# Minibinder substitutions against the Mycoplasma pneumoniae MG010 homolog

The target is the uncharacterized protein MG010 homolog from Mycoplasma pneumoniae.

Target sequence: MELRNTKLEQLFYIYHRNLKYRCPMQYLTKRGFNLQDLLSVGGGLAYLGEKQWLNLSLYNFNNQLVGFLSRKVGFEKKFLYLPINKPPSKSESFLGLKHLPTETNTIYLVEGDFDWLAFRKGGILNCLPLCGLTLSDKQMKFFQQSKIEKVVLCLDNDFAGKVAAANLERILKNAGFQVKVVQLKGKVKDWNELLLLYPKNWAKALRDHLAL

Starting binder sequence: MKRPVIIITIPEQGYTLYVPDYDATKEEMKEVGKSLADLFKEQKIKIKMEFREEDEEGLRRLLRQ

Structure prediction before any mutation:
Amino acid sequence: MELRNTKLEQLFYIYHRNLKYRCPMQYLTKRGFNLQDLLSVGGGLAYLGEKQWLNLSLYNFNNQLVGFLSRKVGFEKKFLYLPINKPPSKSESFLGLKHLPTETNTIYLVEGDFDWLAFRKGGILNCLPLCGLTLSDKQMKFFQQSKIEKVVLCLDNDFAGKVAAANLERILKNAGFQVKVVQLKGKVKDWNELLLLYPKNWAKALRDHLAL
Amino acid sequence: MKRPVIIITIPEQGYTLYVPDYDATKEEMKEVGKSLADLFKEQKIKIKMEFREEDEEGLRRLLRQ
């Protein structure tokens, strides 16, 4: 366990340097991000075959690196876990957990990795991505053992996201949390798409859509 | 001018990892390769590992984008 984390940290630094040297800037710009947005969260670049994959680091609840969620660069929407495509149990990790402010009382939950980056880019750092539509028992226990009192559900604007928000609202309220559900309007599918509509005024647009 | 690249073929997963490093020495990357091999062994995943050194043109071909 200890030895495995040290080996992953070596890989983390290599991936992080690779991002600096070979950043797929056209892809990032098209999604509304720049290099610094990824560097600020320890982002990395991996190669599977001849294809580039953007890495975000997964940490367990002991703040130990356990792997990478890797997004394929290009048109095809595809994700893998690296270096071994064996997802760490959702019950044992949260993407971006290392970057959550220690005195978080209100947390924003988003669906995907790029939605999480969009919130961070807009100045909302008390945010975690579900990378799915549920909270595991250990993820819930983490919230219950923390200073979190309020959860703001900011899931995708589609049927699955709306159903998940309703289910999570019920579960979180039953666990004693204050819950607010924020719905994106119109044809905007997710917060990354919203960023693309307001690239120059994103912080203000994000705050407005969150009624802050 | 040549940079180390670790190439890890993982038949069970159906892909090959290319792990170049633009700052590491040959010795440093051989140690990284050993650590990665141990990681896969701990997870009982069989791999084939190759160590190469490539100049900039070779890296571009190897990582063709």

All structures and binding outcomes here are computer predictions, not measurements.

## Trial 1: Tyr18→Ile and Ser35→Asn

Binder Tyr18, in strand 2, pairs its backbone with target Tyr47 and rests on Gly49. Binder Ser35, in helix 1, touches target Lys7 and hydrogen-bonds to Gln10. With both replaced, the variant ranks higher and becomes the parent sequence. Ile18 and Asn35 keep the same partners, so the contacts do not explain the gain, and neither substitution can take the credit alone.

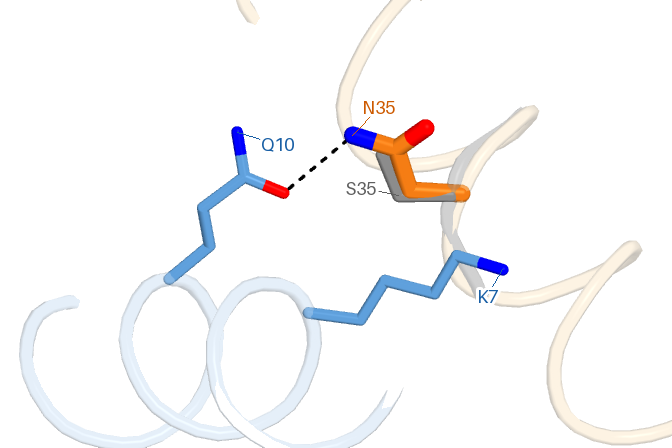
Ser35→Asn with target Lys7 and Gln10, the old side chain in gray, the new one in orange and target residues in blue. Here and below, any dashes link polar atoms that lie close in one sampled model; the description keeps to bonds found in a majority of the models.

## Trial 2: Asp38→Glu

Asp38, in the binder's helix 1, only grazes target Lys7. Lengthening it to glutamate leaves the rank about the same, and the parent sequence stays. Glu38 lies against Lys7 and forms a salt bridge, but ordering two flexible side chains may cost as much as the pairing returns.

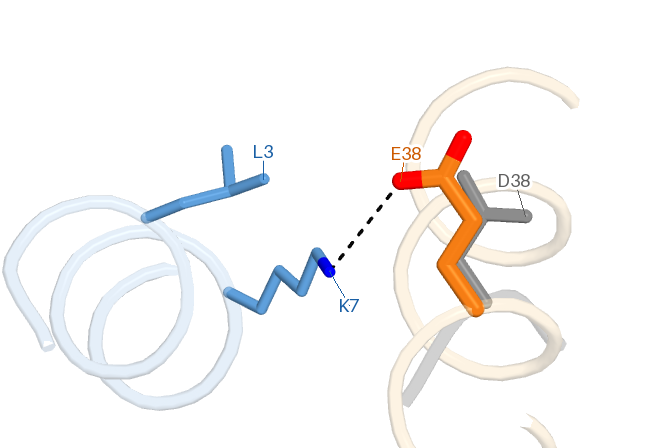
Asp38→Glu beside target Leu3 and Lys7.

## Trial 3: Gln13→His

The binder's loop residue Gln13 leans on target Asn85 and hydrogen-bonds to its backbone. Histidine ranks about level and is not kept. It still touches Asn85, though binder positions 13 and 15 lose their hydrogen bonds to the target backbone. New contacts from binder Asp38 and Leu39 to target Lys7 may compensate.

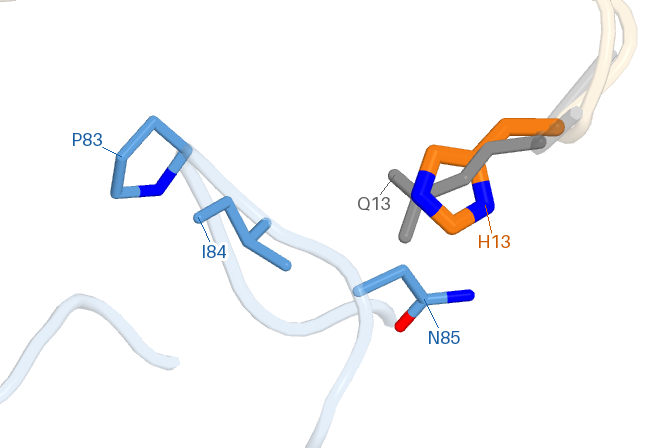
Gln13→His with target Pro83, Ile84 and Asn85.

## Trial 4: Leu17→Ser and Asp21→Ala

Binder Leu17, in strand 2, sits against target Leu48, Leu82 and Pro83. In the following loop, Asp21 touches target Ile14 and forms a salt bridge with Arg17. The double substitution ranks far lower and is dropped. No reliable bound arrangement is predicted. Losing both a hydrophobic anchor and a charge pair is a plausible cause, but their shares cannot be separated.

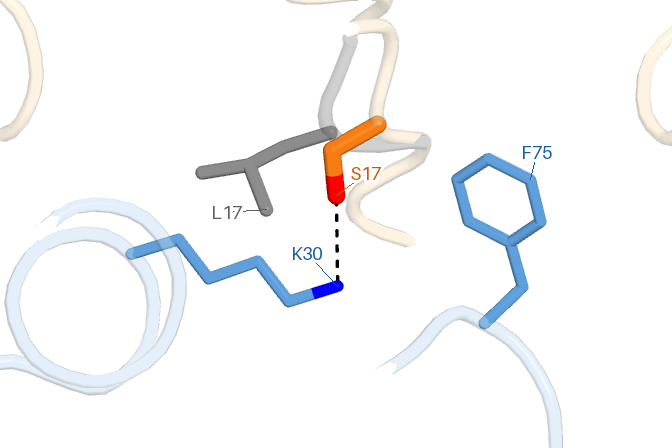
Leu17→Ser, with the old binder overlaid on the new pose and target Lys30 and Phe75 drawn.

## Trial 5: Asp23→Glu

Asp23, in a binder loop, makes a salt bridge with target Arg17 and a hydrogen bond with Tyr21. Glutamate ranks higher and enters the parent sequence. It keeps the hydrogen bond and lies against both target residues, although this model lacks the salt bridge. The extra methylene probably helps it reach along the Tyr21 ring.

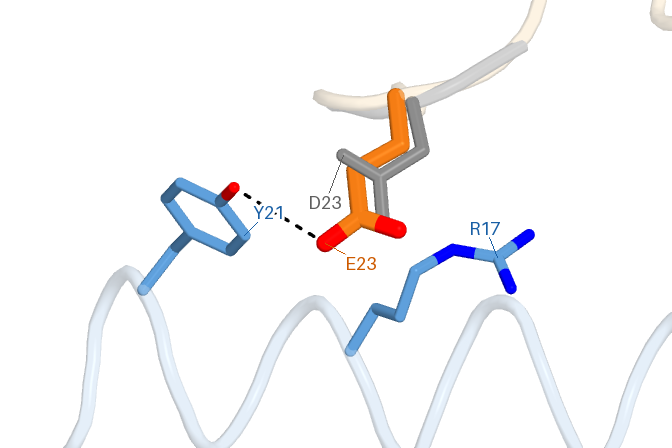
Asp23→Glu next to target Arg17 and Tyr21.

## Trial 6: Gln43→Asn and Gln65→Arg

Binder Gln43, in helix 1, touches target Ile84, while the binder's terminal Gln65 has no lasting partner. The rank hardly moves, and neither substitution is retained. Asn43 still reaches Ile84, and Arg65 meets target Tyr47 and hydrogen-bonds to Gln52. However, binder Arg65 and Arg60 both lie near target Arg22, where repulsion may cancel the benefit.

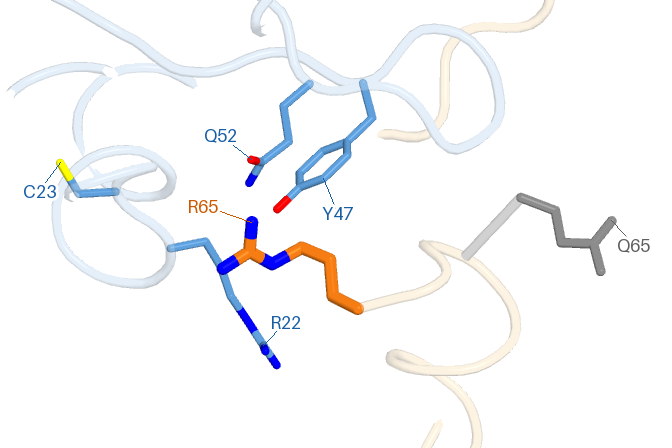
Gln65→Arg, with the old binder overlaid on the new pose and target Arg22, Cys23, Tyr47 and Gln52 drawn.

## Trial 7: Ile18→Tyr, Arg64→Lys and Gln65→Arg

Binder Ile18 pairs with the backbone of target Tyr47 and touches Gly49. In the binder's tail, Arg64 brushes target Glu50 and Gln65 is unengaged. This variant ranks alongside the parent sequence, which stands. Tyr18 keeps the backbone pairing and hydrogen-bonds to Glu50, Lys64 forms a salt bridge with Glu50, and Arg65 bonds to target Gln52. These polar contacts may gain little over contact with water.

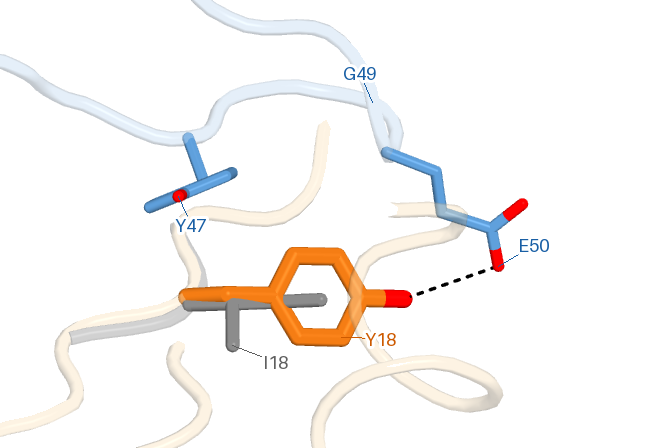
Ile18→Tyr with target Tyr47, Gly49 and Glu50.

## Trial 8: Ile45→Leu and Glu56→Gln

Binder Ile45, in a loop, touches target Ile84, and binder Glu56, in helix 2, pairs with target Arg22. The ranking is essentially unchanged, so both substitutions are set aside. Leu45 preserves its contact, whereas Gln56 loses the salt bridge. Either that bridge matters little, or new hydrogen bonds from binder Gln65 to target Glu50 and Lys51 offset it.

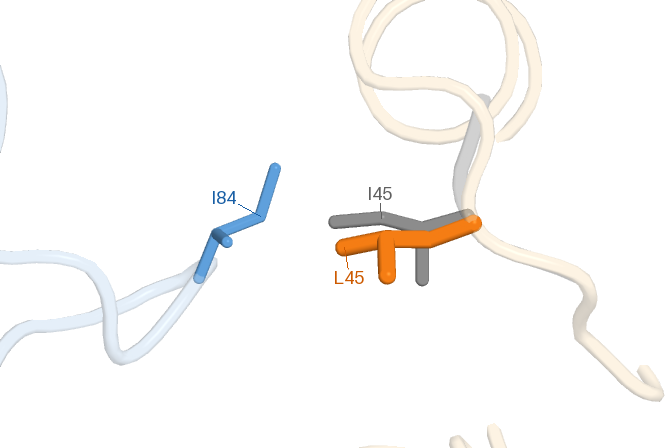
Ile45→Leu beside target Ile84.

## Trial 9: Tyr15→Val

Binder Tyr15, in strand 2, spans target Leu48, Leu82 and Asn85 and hydrogen-bonds to the backbone of Pro83 and Asn85. Valine ranks lower and is discarded. It reaches only Leu48, and binder Gln13 also lets go of Asn85. The site appears to favor a long side chain with a polar tip, able to link the target's strands to the adjoining loop.

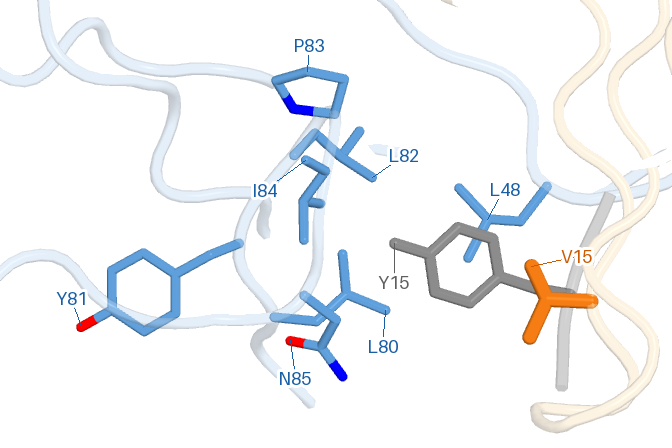
Tyr15→Val with target Leu48 and the stretch from Leu80 to Asn85.

## Trial 10: Ile10→Leu, Lys30→Glu and Ile45→Val

On the binder, Ile10 in strand 1 skims target Pro83, Lys30 in helix 1 has no regular partner, and Ile45 touches target Ile84. Together the substitutions make no clear difference in rank and are not carried forward. Leu10 and Val45 reproduce the old contacts. Elsewhere, new links to target Arg4 and Lys86 may balance binder Gln13 parting from target Asn85.

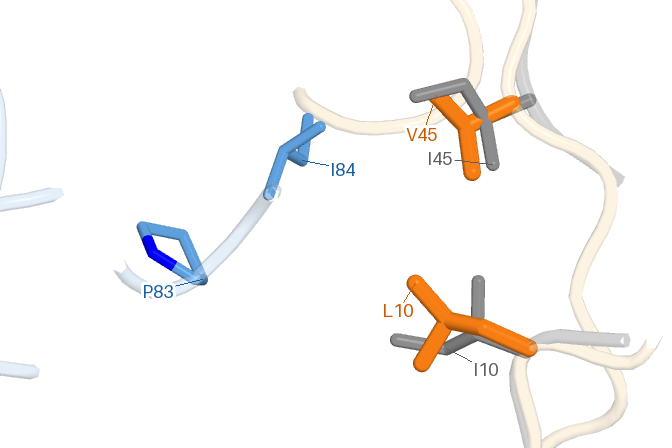
Ile45→Val and Ile10→Leu near target Pro83 and Ile84.

## Trial 11: Tyr22→Leu, Phe40→Ile and Arg64→His

The binder's loop residue Tyr22 lies against target Asn18, Tyr21 and Arg22, hydrogen-bonding to the last. Binder Phe40, in helix 1, covers target Pro83 and Ile84, and binder Arg64 grazes target Glu50. The variant ranks far lower and is rejected. Its placement on the target is too uncertain to assign contacts. Removing two aromatic rings is a likely cause, though no substitution is isolated here.

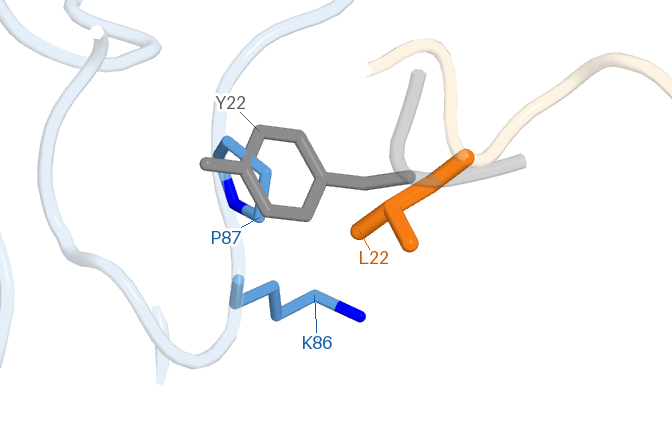
Tyr22→Leu, with the old binder overlaid on the new pose and target Lys86 and Pro87 drawn.

## Trial 12: Asp38→Thr

In the current parent sequence, binder Asp38 rests against target Lys7. Threonine ranks about the same and is not adopted. It maintains that contact without a charge, suggesting that an acid is not essential here.

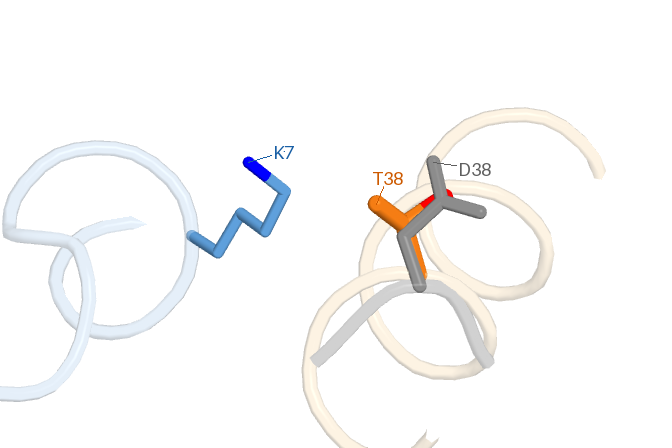
Asp38→Thr beside target Lys7.

## Trial 13: Phe40→Leu

Binder Phe40 lays its ring over target Pro83 and Ile84. With leucine the design ranks lower, so phenylalanine stays. Leu40 touches only Ile84, and binder Tyr15 and Leu17 also lose their links to Pro83, although binder Leu36 gains one. A broad aromatic face probably suits the proline better and helps seat this target loop.

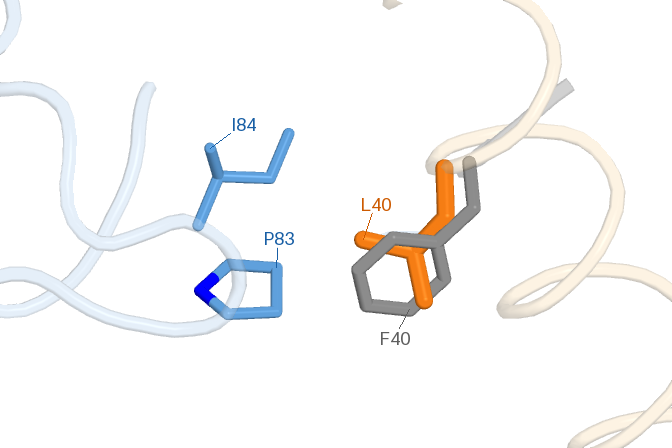
Phe40→Leu with target Pro83 and Ile84.

## Trial 14: Asp38→Glu, Arg60→Asp and Arg64→Gly

On the binder, Asp38 touches target Lys7, Arg60 in helix 2 has no consistent contact, and Arg64 just reaches target Glu50. The combination ranks slightly higher and becomes the parent sequence. Glu38 forms a salt bridge with Lys7, Asp60 forms one with target Arg22, and Gly64 remains marginal. Since Asp38→Glu alone is neutral in trial 2, the charge reversal near Arg22 is a plausible contributor, but it is not tested separately.

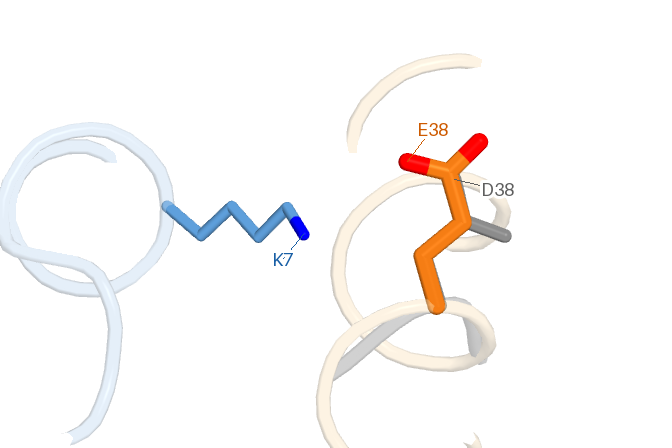
Asp38→Glu with target Lys7.

## Trial 15: Tyr22→Thr, Val32→Thr and Leu63→Tyr

Binder Tyr22 contacts target Asn18, Tyr21 and Arg22. Binder Val32, in helix 1, meets target Gln10 and Ile14, and binder Leu63, in helix 2, meets target Arg22 and Tyr47. A far lower rank rules this variant out. The prediction settles on no dependable complex. As in trial 11, loss of Tyr22 is a suspect, but added polarity at 32 or bulk at 63 could also be responsible.

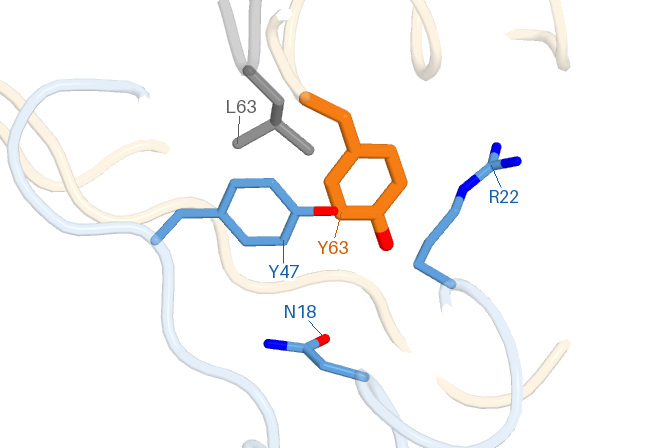
Leu63→Tyr with target Asn18, Arg22 and Tyr47.

## Trial 16: Pro20→Leu and Asp21→Ser

Binder Pro20 ends strand 2, its backbone hydrogen-bonded to target Asn18. Its neighbor Asp21 touches target Ile14 and pairs with Arg17. This variant ranks far lower, leaving the parent sequence in place. Leu20 keeps the hydrogen bond and touches target Tyr47, but Ser21 makes only glancing contacts, and binder Leu17 loses target Leu48 and Pro83. The missing salt bridge, the loss of proline's rigidity, or both may unsettle the strand.

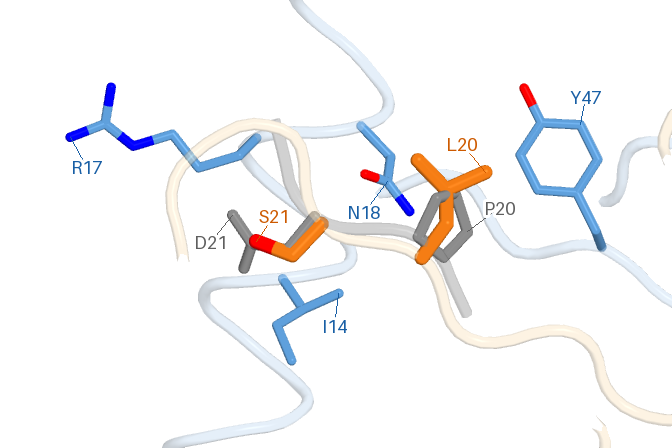
Pro20→Leu and Asp21→Ser with target Ile14, Arg17, Asn18 and Tyr47.

## Trial 17: Leu17→Trp

Binder Leu17 occupies the hydrophobic patch of target Leu48, Leu82 and Pro83. Tryptophan ranks far lower and is not kept. It touches the same residues plus target Leu11, yet binder Gln13 loses target Asn85 and binder Tyr15 loses target Leu82. The large ring probably overfills the site and displaces its neighbors.

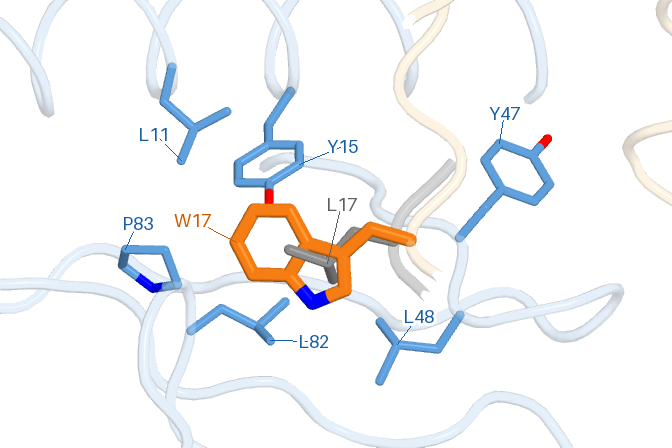
Leu17→Trp among target Leu11, Tyr15, Tyr47, Leu48, Leu82 and Pro83.

## Trial 18: Leu39→Tyr

Leu39, in the binder's helix 1, leans on target Lys7. The rank holds roughly steady with tyrosine, and leucine remains. Tyr39 extends to target Leu8, Pro83 and Ile84 as well, while binder Phe40 gives up Pro83. The new ring may simply trade one set of contacts for another.

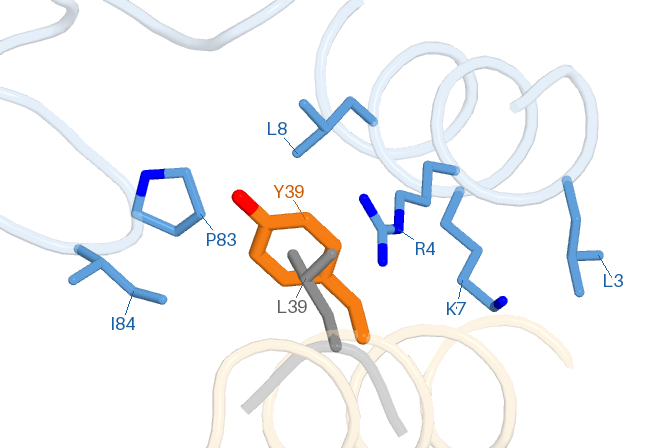
Leu39→Tyr with target Leu3, Arg4, Lys7, Leu8, Pro83 and Ile84.

## Trial 19: Gln13→Ser

Binder Gln13 touches target Asn85 and bonds to its backbone. Shortened to serine, the design ranks lower and is dropped. Ser13 has no stable contact, and binder Tyr15 also loses Asn85. Given that histidine is tolerated, enough length to reach this loop may matter more than the particular hydrogen bond.

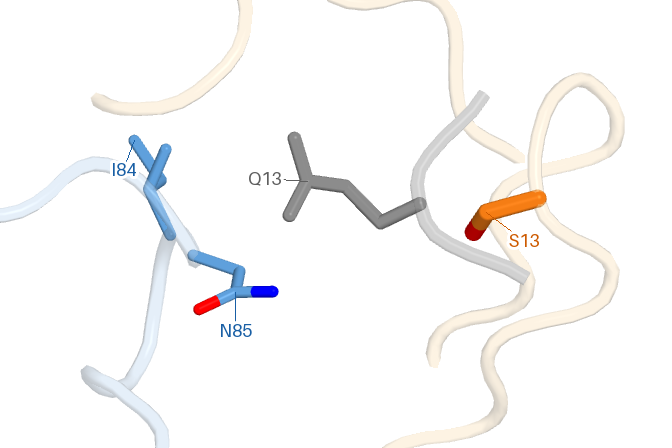
Gln13→Ser near target Ile84 and Asn85.

## The final design

The best design is the parent sequence from trial 14, which ranks far higher than the start and has a confidently predicted interface. It carries Tyr18→Ile, Asp23→Glu, Ser35→Asn, Asp38→Glu, Arg60→Asp and Arg64→Gly.

Final binder sequence: MKRPVIIITIPEQGYTLIVPDYEATKEEMKEVGKNLAELFKEQKIKIKMEFREEDEEGLDRLLGQ

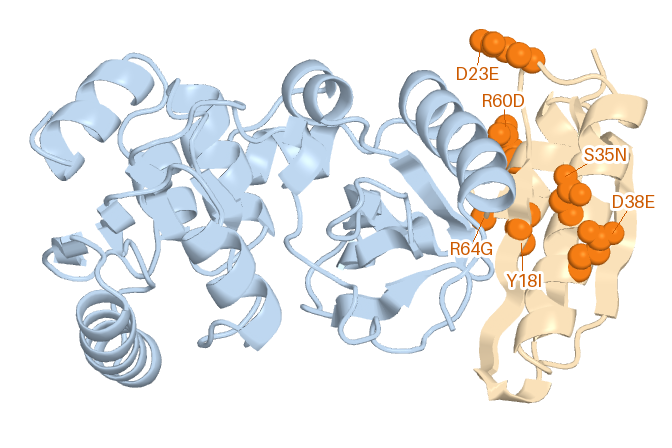
The final complex, with the target pale blue, the binder pale orange and side chains that differ from the start as orange spheres.

## What this target wants from a binder

The predictions favor a binder strand whose backbone pairs with target Gly49 and Tyr47 through positions 16 and 18. Around the target's Leu48 and its Leu82 to Asn85 segment, single substitutions give the clearest preferences: a medium-sized hydrophobic leucine at binder position 17, tyrosine at 15, phenylalanine at 40, and a polar residue longer than serine at 13.

Along the target helix bearing Arg17 and Tyr21, they favor glutamate over aspartate at binder position 23. Binder Pro20, acidic Asp21 and aromatic Tyr22 also look worth keeping, though that evidence comes from combined substitutions. The same caution applies to binder Ile18 and Asn35, and to the acids at 38 and 60 that face target Lys7 and Arg22.

The predictions disfavor tryptophan at binder position 17, smaller aliphatic replacements for the interface aromatics, and removing several central contacts together. Extra contacts at the rim, from position 39 or the binder's tail, bring little predicted benefit.